The target is 7,8-dihydroneopterin aldolase from Bacteroidota.

Target sequence: MQITIKLKKMRFYAYHGLLPQERITGNNFVVEIIFTADVARSLESDNVDDTINYAAVYNLVKAEMAKPSRLLEHVAGRIFSKIKASFPEITSLKVALAKLNPPVGGEVDASEVIITDNGHPQL

Starting minibinder sequence: GGESEEEIESLLALLSDDEAAELRIRIEAAREFLQEARDAGDPERFREIVQILRRAVKRRFPALSESEAERLAEAVREEVEQ

Folding the sequences together gives this model.
């Protein structure tokens, strides 16, 4: 049995970007993580060791968001790789990273990059 | 070394460890953009980046007085110009 878990709209203030306004002044960001894992035992055992600790996922995201990058996909890529390495039981992972009110000279609510694991082929 | 670097460190010492770490991120970014503007011979962009830093420090670090925020931005400017 597989469980899908979401960390919805985690909010960060960070300095990712190319422009001085982005790197010096900063922006608000929203990160959303969706993952599927084979943790069927946690449905029965009420044991934290039988599930993925979503607070640990949050702390990984927080740590990577604290390291400025020029490109959003580089940040999202770091988050994706760290989660996959730390939680090998994850079978499907989506990382969505949005920069709110990006400095693009017009009215844009957010610029967002999304990295999706296409899943692992079943053999 | 340098007189500007000492000024920056003395101003950072007025902040908590967390605030100082956040401000160092902004200072490093400012150094990079100021160096790029200097290398490109673009004094208007150089001045613009100093103003961006000055405003960001004043807005986000209320533990620094207005004059301390001005001193920080000026010290970063001088460090790169010298």
């Amino acid at each position: 049995m597989q469980i899908t878990i979401k960390l919805k709209k985690m909010r960060f203030y960070a300095y990712h970007g190319l422009l001085p306004q982005e790197r010096i002044t900063g922006n608000n960001f929203v990160v959303e993580i969706i993952f599927t894992a084979d943790v069927a035992r946690s449905l029965e055992s009420d044991n934290v060791d039988d599930t993925i600790n979503y607070a640990a996922v949050y702390n990984l995201v927080k740590a990577e968001m604290a390291k400025p990058s020029r490109l959003l996909e580089h940040v999202a890529g770091r988050i994706f790789s760290k989660i996959k390495a730390s939680f090998p039981e994850i079978t499907s992972l989506k990382v969505a990273l949005a920069k709110l009110n990006p400095p693009v000279g017009g009215e844009v609510d957010a610029s967002e990059v999304i990295i999706t694991d296409n899943g692992h082929p079943q053999l | 070394g340098g007189e500007s670097e000492e000024e920056i460190e003395s101003l950072l010492a007025l902040l908590s460890d967390d605030e100082a770490a956040e401000l160092r991120i902004r200072i490093e970014a400012a150094r990079e953009f100021l160096q790029e503007a200097r290398d490109a011979g673009d004094p208007e962009r150089f001045r613009e980046i100093v103003q961006i830093l000055r405003r960001a420090v004043k807005r986000r670090f209320p533990a620094l007085s207005e004059s301390e925020a001005e001193r920080l931005a000026e010290a970063v400017r001088e460090e790169v110009e010298q």

All structures and binding effects described here are computed, and only experiments could confirm them.

## Design 1: position 56

A56L, in the binder's third helix, makes a poorer predicted binder than the starting design. The alanine rests against target I24, whereas leucine meets target T25 instead. On the second helix, binder E22 and I25 lose contact with target Y15, and binder R26 gives up its hydrogen bond to that tyrosine. New hydrogen bonds from binder R26 and R60 to the target backbone apparently do not compensate.

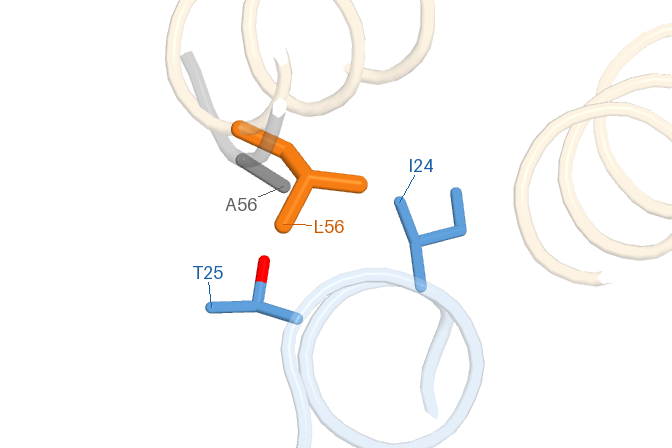
A56L beside target I24 and T25, with the old side chain in gray, the new one in orange and target residues in blue. In every panel, a dashed line is a polar contact in that particular model; some don't hold up in repeat predictions, and the text doesn't count them.

## Design 2: positions 25, 26 and 56

I25Q+R26L+A56F is predicted to diminish binding. Binder Q25 trades target Y15 for P68, and L26 still touches target Y15 and I24 but cannot make the arginine's hydrogen bonds. F56 spreads across target Y13, Y15, I24 and T25, while binder A30 and L53 lose I24. The large ring may hold its neighbours off the surface, though any of the mutations could be responsible.

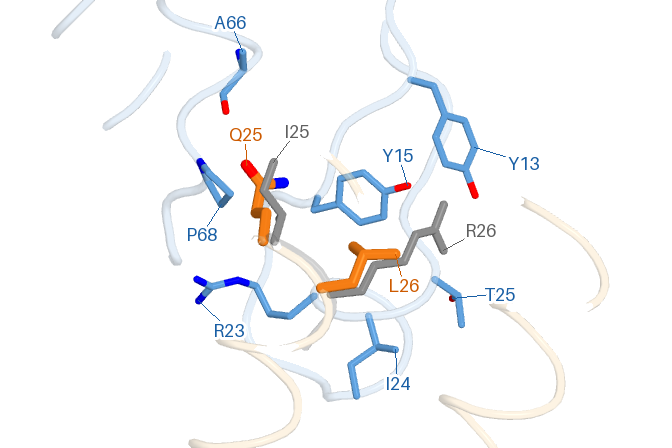
R26L and I25Q near target Y15, I24 and P68.

## Design 3: positions 26, 30 and 60

R26I+A30E+R60K brings a large predicted loss. No reliable complex emerges, so only the old contacts can guide us. Isoleucine removes the hydrogen bonds of binder R26, glutamate puts a charge where A30 meets the hydrophobic target I24, and lysine replaces the arginine lying against target Y13. Their effects cannot be separated.

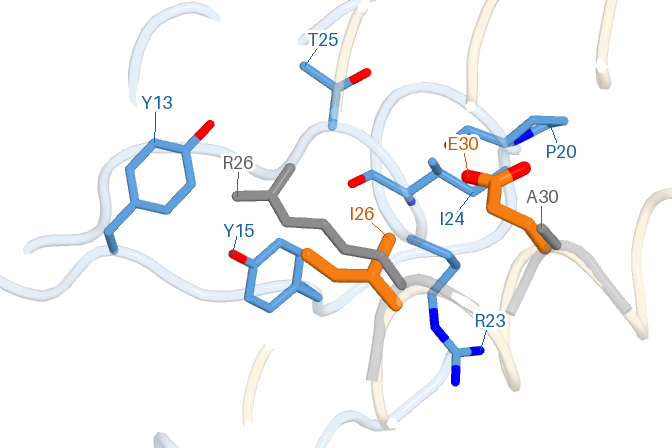
R26I and A30E laid onto the earlier pose, near target Y15, I24 and T25.

## Design 4: positions 45, 52 and 75

R45E+I52R+A75I underperforms badly in silico, leaving the binder's placement uncertain. In the starting design, binder R45 only grazes target P20 and A75 has no stable contact, but I52 sits against target P20, Q21 and I24. A charged arginine on that largely nonpolar patch is the likeliest problem, although it is not tested alone.

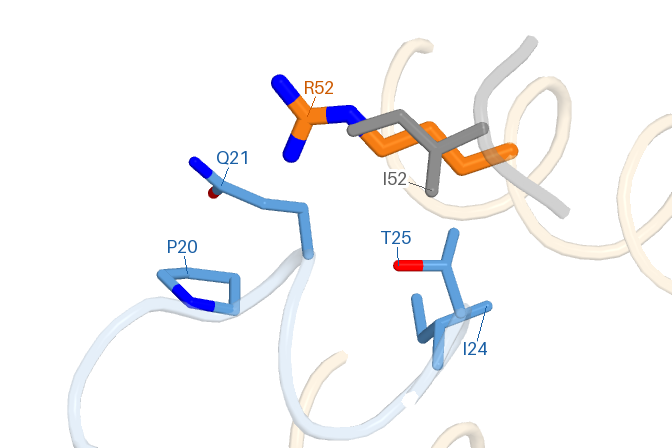
I52R with target P20, Q21, I24 and T25.

## Design 5: positions 26, 52 and 53

R26F+I52F+L53Y gives a much poorer predicted binder, with no dependable docking arrangement. The original binder residues all touch target I24, and each becomes aromatic. Crowding is a plausible explanation, as is the loss of the hydrogen bonds from R26. The starting design remains the best design so far.

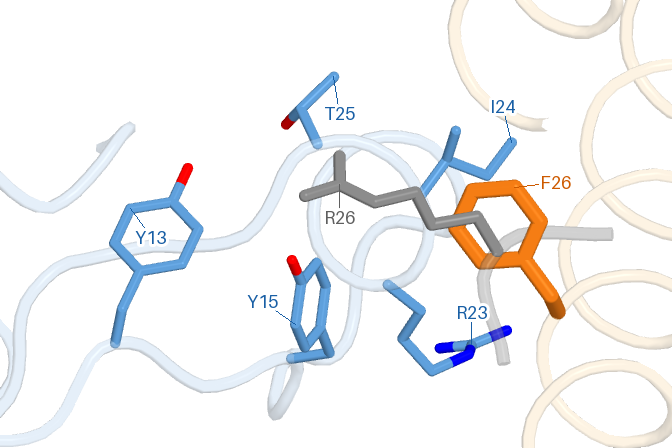
R26F near target Y15, R23, I24 and T25.

## Design 6: positions 33, 53 and 77

F33W+L53F+R77L is a predicted gain and becomes the best design so far. Binder F33 touched target L19, P20 and R23, while the broader tryptophan covers P20, Q21 and I24. F53 keeps the leucine's contact with target I24, and position 77 has no steady contact before or after.

Binder A29 now also reaches target P20 and I24, and binder E32 reaches P20, while binder E22 and I25 let go of target Y15. Better nonpolar coverage of the target's short helix at P20 to I24 probably explains the gain, but no single mutation can be credited. All three are carried forward.

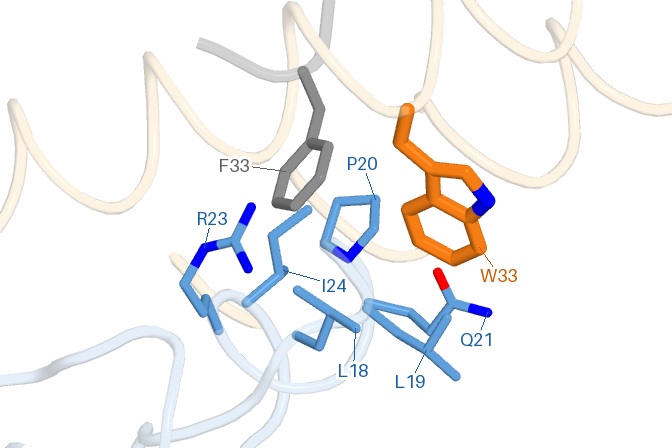
F33W beside target L19, P20, Q21, R23 and I24.

## Design 7: position 26

R26E underperforms the new best design so far in silico. Binder R26 lies against target Y15 and hydrogen bonds to it, whereas glutamate touches only target I24. Binder R60 moves against Y15, but the shorter, negatively charged side chain at 26 seems a poor replacement beside the aromatic ring.

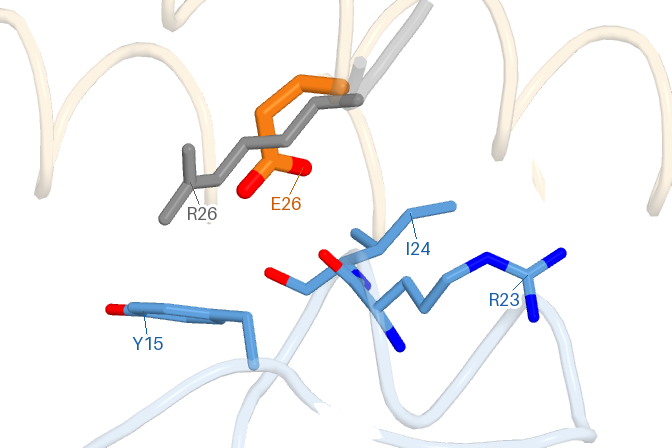
R26E with target Y15, R23 and I24.

## Design 8: position 66

With E66D, predicted binding is essentially unchanged, and the mutation is not kept. Neither acid makes a lasting target contact from this position in the binder's fourth helix, so shortening the side chain while preserving its charge would be expected to matter little.

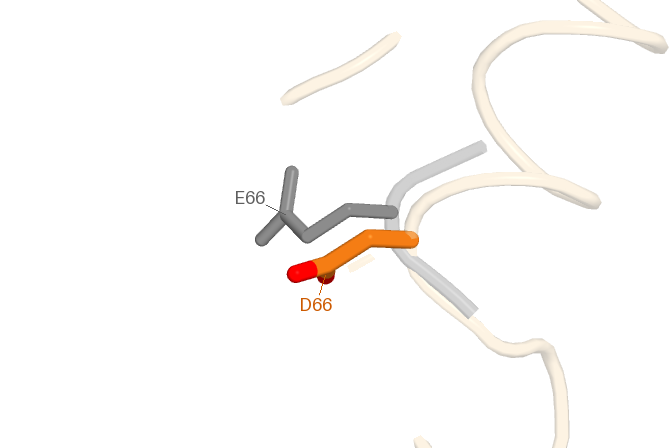
E66D, with no target residue close enough to be drawn.

## Design 9: positions 26, 29 and 78

R26M+A29N+E78R comes out about level in silico and is not carried forward. Binder M26 stays against target Y15 without the hydrogen bond, and binder E22 and I25 return to that ring. N29 hydrogen bonds to the backbone of target R23 but gives up the alanine's contacts with P20 and I24. Binder E32 loses target P20 and its salt bridge to R70, while position 78 stays out of the interface. Gains and losses may be cancelling.

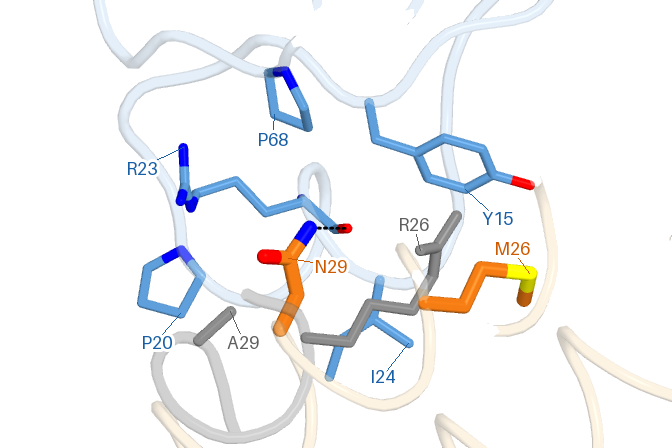
A29N and R26M near target Y15, P20, R23 and I24.

## Design 10: position 60

R60T makes no appreciable difference to predicted binding and is set aside. In the best design so far, binder R60 only brushes target Y15, and threonine does the same. Binder R26 picks up a contact with target I24. The arginine's length and charge appear dispensable in this pose.

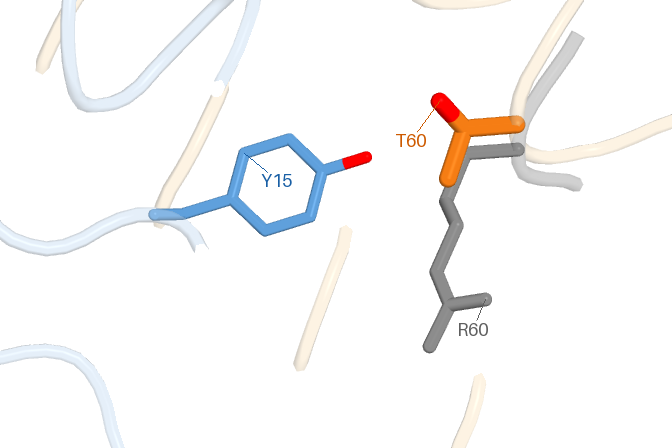
R60T beside target Y15.

## Design 11: position 32

E32N is predicted to diminish binding sharply. Binder E32, on the second helix, lies against target P20 and forms salt bridges with target R23 and R70. The shorter, neutral asparagine holds none of these. Binder A29 also loses target P20, and A56 loses target I24. Binder E22 and I25 regain target Y15, but that seems insufficient to replace the charge pairing.

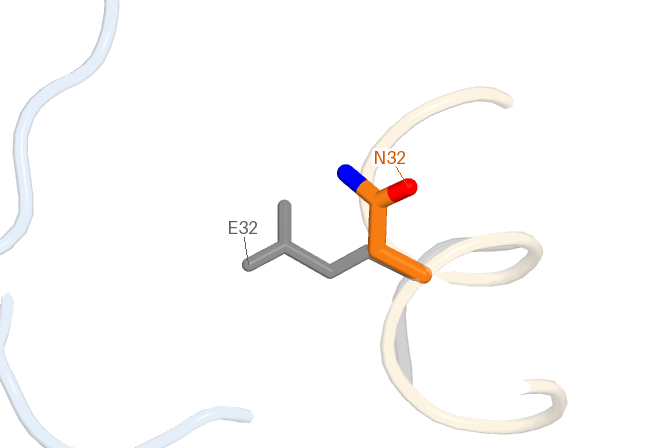
E32N, with the old binder laid onto the new pose and no target residue close enough to be drawn.

## Design 12: position 33

W33G produces a large predicted loss. The binder's tryptophan covers target P20, Q21 and I24, while glycine hardly reaches P20. The binder shifts, with A29 and E32 leaving target P20 and with E22 and I25 meeting target Y15. The indole probably anchors this end of the interface, and glycine may also destabilize the helix that carries it.

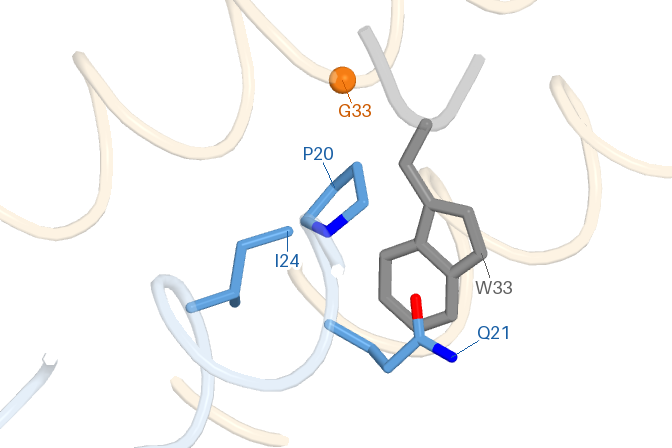
W33G with target P20, Q21 and I24.

## Design 13: position 32

E32H is a far poorer predicted binder. Its position on the target cannot be modelled reliably, so the histidine's contacts are unknown. Like asparagine, histidine lacks the negative charge that pairs binder E32 with target R23 and R70, and its ring may also fit poorly beside target P20.

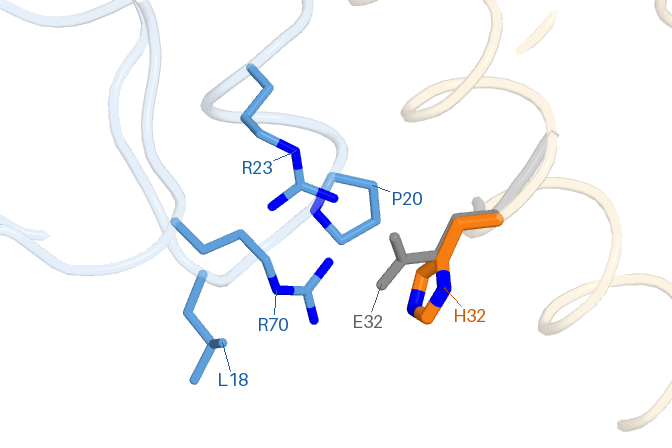
E32H laid onto the earlier pose, near target P20, R23 and R70.

## Design 14: positions 26, 29 and 32

R26T+A29R+E32Q underperforms heavily in silico and yields no trustworthy complex. Threonine shortens the binder side chain that reaches target Y15, arginine replaces a small alanine tucked against target P20, R23 and I24, and glutamine neutralizes binder E32. Adding positive charge and removing negative charge near the target's arginines could well be repulsive, though the individual effects are unresolved.

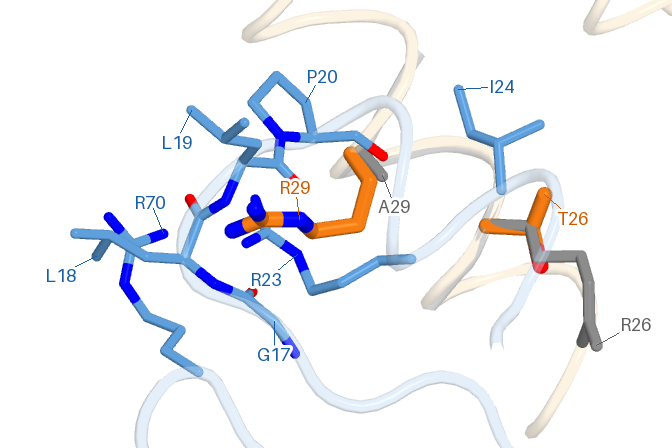
A29R and R26T laid onto the earlier pose, near target P20, R23, I24 and R70.

## Design 15: positions 29, 32 and 33

A29I+E32Q+W33N is a steep predicted loss, again without a credible bound structure. All three binder positions normally touch target P20. The mutations add branched bulk at 29, remove the charge at 32 and replace the indole with a small polar group. The results for E32N and W33G suggest that either of the last two could be costly alone.

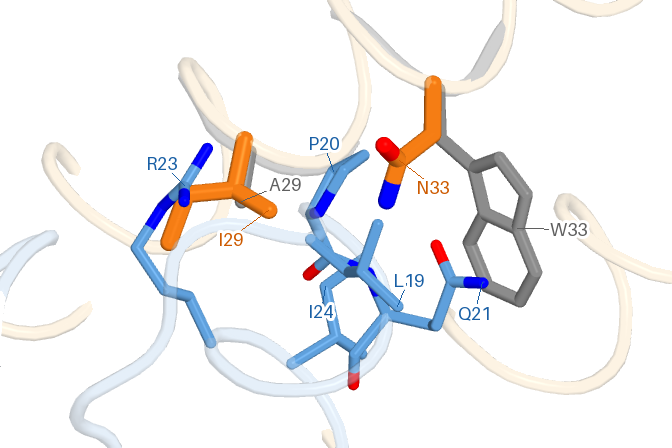
W33N and A29I laid onto the earlier pose, near target P20, Q21, R23 and I24.

## Design 16: position 32

E32V is predicted to diminish binding, though less severely than E32N or E32H. The binder's valine keeps the contact with target P20 but cannot form salt bridges with target R23 and R70. Taken together, these substitutions suggest that the glutamate contributes both charge and nonpolar contact, and that valine preserves only the latter.

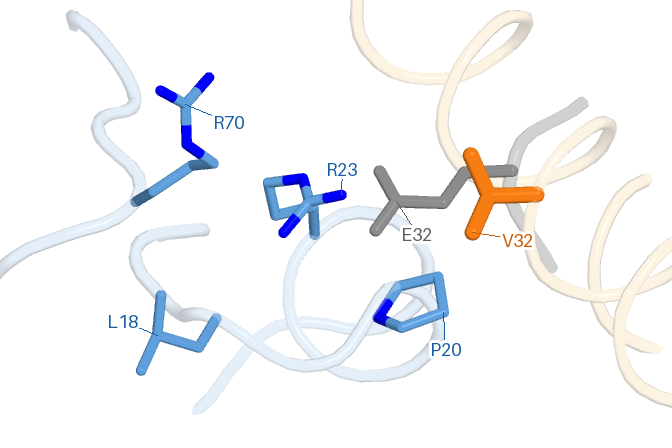
E32V with target L18, P20, R23 and R70.

## Design 17: position 26

R26M on its own is predicted to boost binding greatly and becomes the best design so far. Methionine gives up the arginine's hydrogen bond to target Y15 but stays against the ring. Binder E22 now touches and hydrogen bonds to that tyrosine, and binder I25 joins it. Meanwhile binder A29 and E32 lose target P20, and A56 loses target I24.

A flexible, uncharged side chain probably suits the aromatic surface better than arginine or glutamate, and lets its neighbours close in. Since design 9 contains the same methionine without a predicted gain, A29N, E78R or both appear to cancel its benefit.

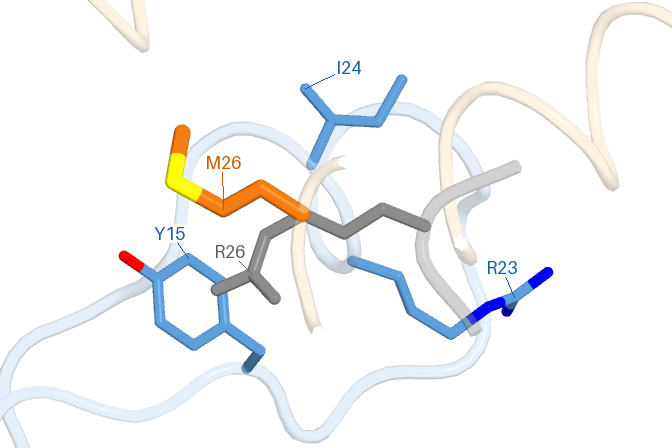
R26M beside target Y15, R23 and I24.

## Design 18: position 29

Adding A29E to the methionine design gives a much poorer predicted binder. The glutamate keeps the alanine's contacts with target R23 and I24 and even adds a salt bridge to R23. Binder R60 also gains contact with target Y15 and a hydrogen bond to the I24 backbone. However, binder E22 and I25 lose Y15. The longer side chain may disturb how the second helix sits, at a cost the salt bridge does not repay.

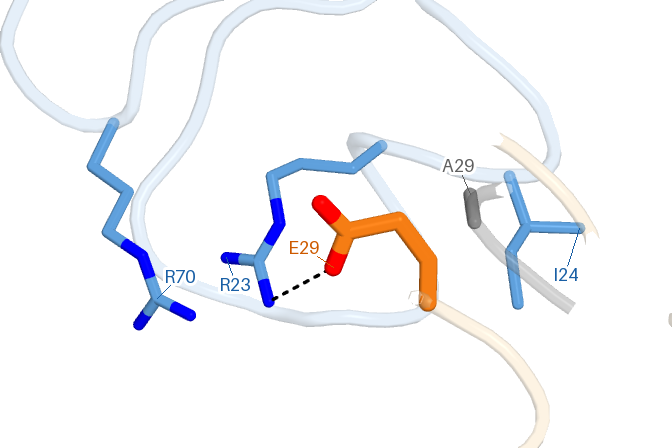
A29E with target R23, I24 and R70.

## What the target favors

The best design overall is design 17, which carries R26M+F33W+L53F+R77L. It far outperforms the start in silico, and its interface is modelled with confidence.

Final sequence: GGESEEEIESLLALLSDDEAAELRIMIEAAREWLQEARDAGDPERFREIVQIFRRAVKRRFPALSESEAERLAEAVLEEVEQ

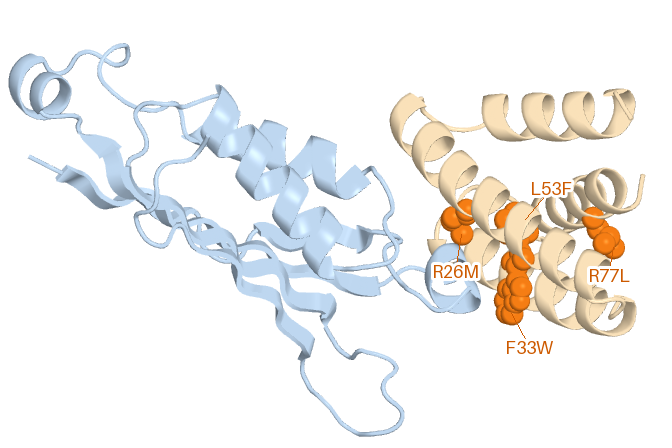
The final complex, with the target in pale blue, the binder in pale orange and side chains that differ from the start as orange spheres.

The predictions favor mostly nonpolar coverage of two target features, Y15 and the short helix containing P20 to I24. At Y15, they prefer methionine at binder position 26, with I25 alongside and E22 supplying a hydrogen bond. Over the helix, they favor a large aromatic at 33, with I52 against target Q21 and F53 against target I24. Small alanines at binder 29, 30 and 56 complete the fit, although position 30 is never changed alone. At the edge, binder R59 hydrogen bonds to target Y13 and the T25 backbone.

Glutamate is preferred at binder 32, near target R23 and R70. That evidence comes from designs with R26, and E32 is not among the final design's main contacts. Conservative or peripheral changes such as E66D and R60T make little predicted difference.

The predictions argue against acids at 26 or 29, added bulk at 56, and removing the ring at 33. Combinations that put charge or several new rings around target I24 also fare poorly. An extra salt bridge or hydrogen bond is worth judging by the neighbouring contacts it displaces.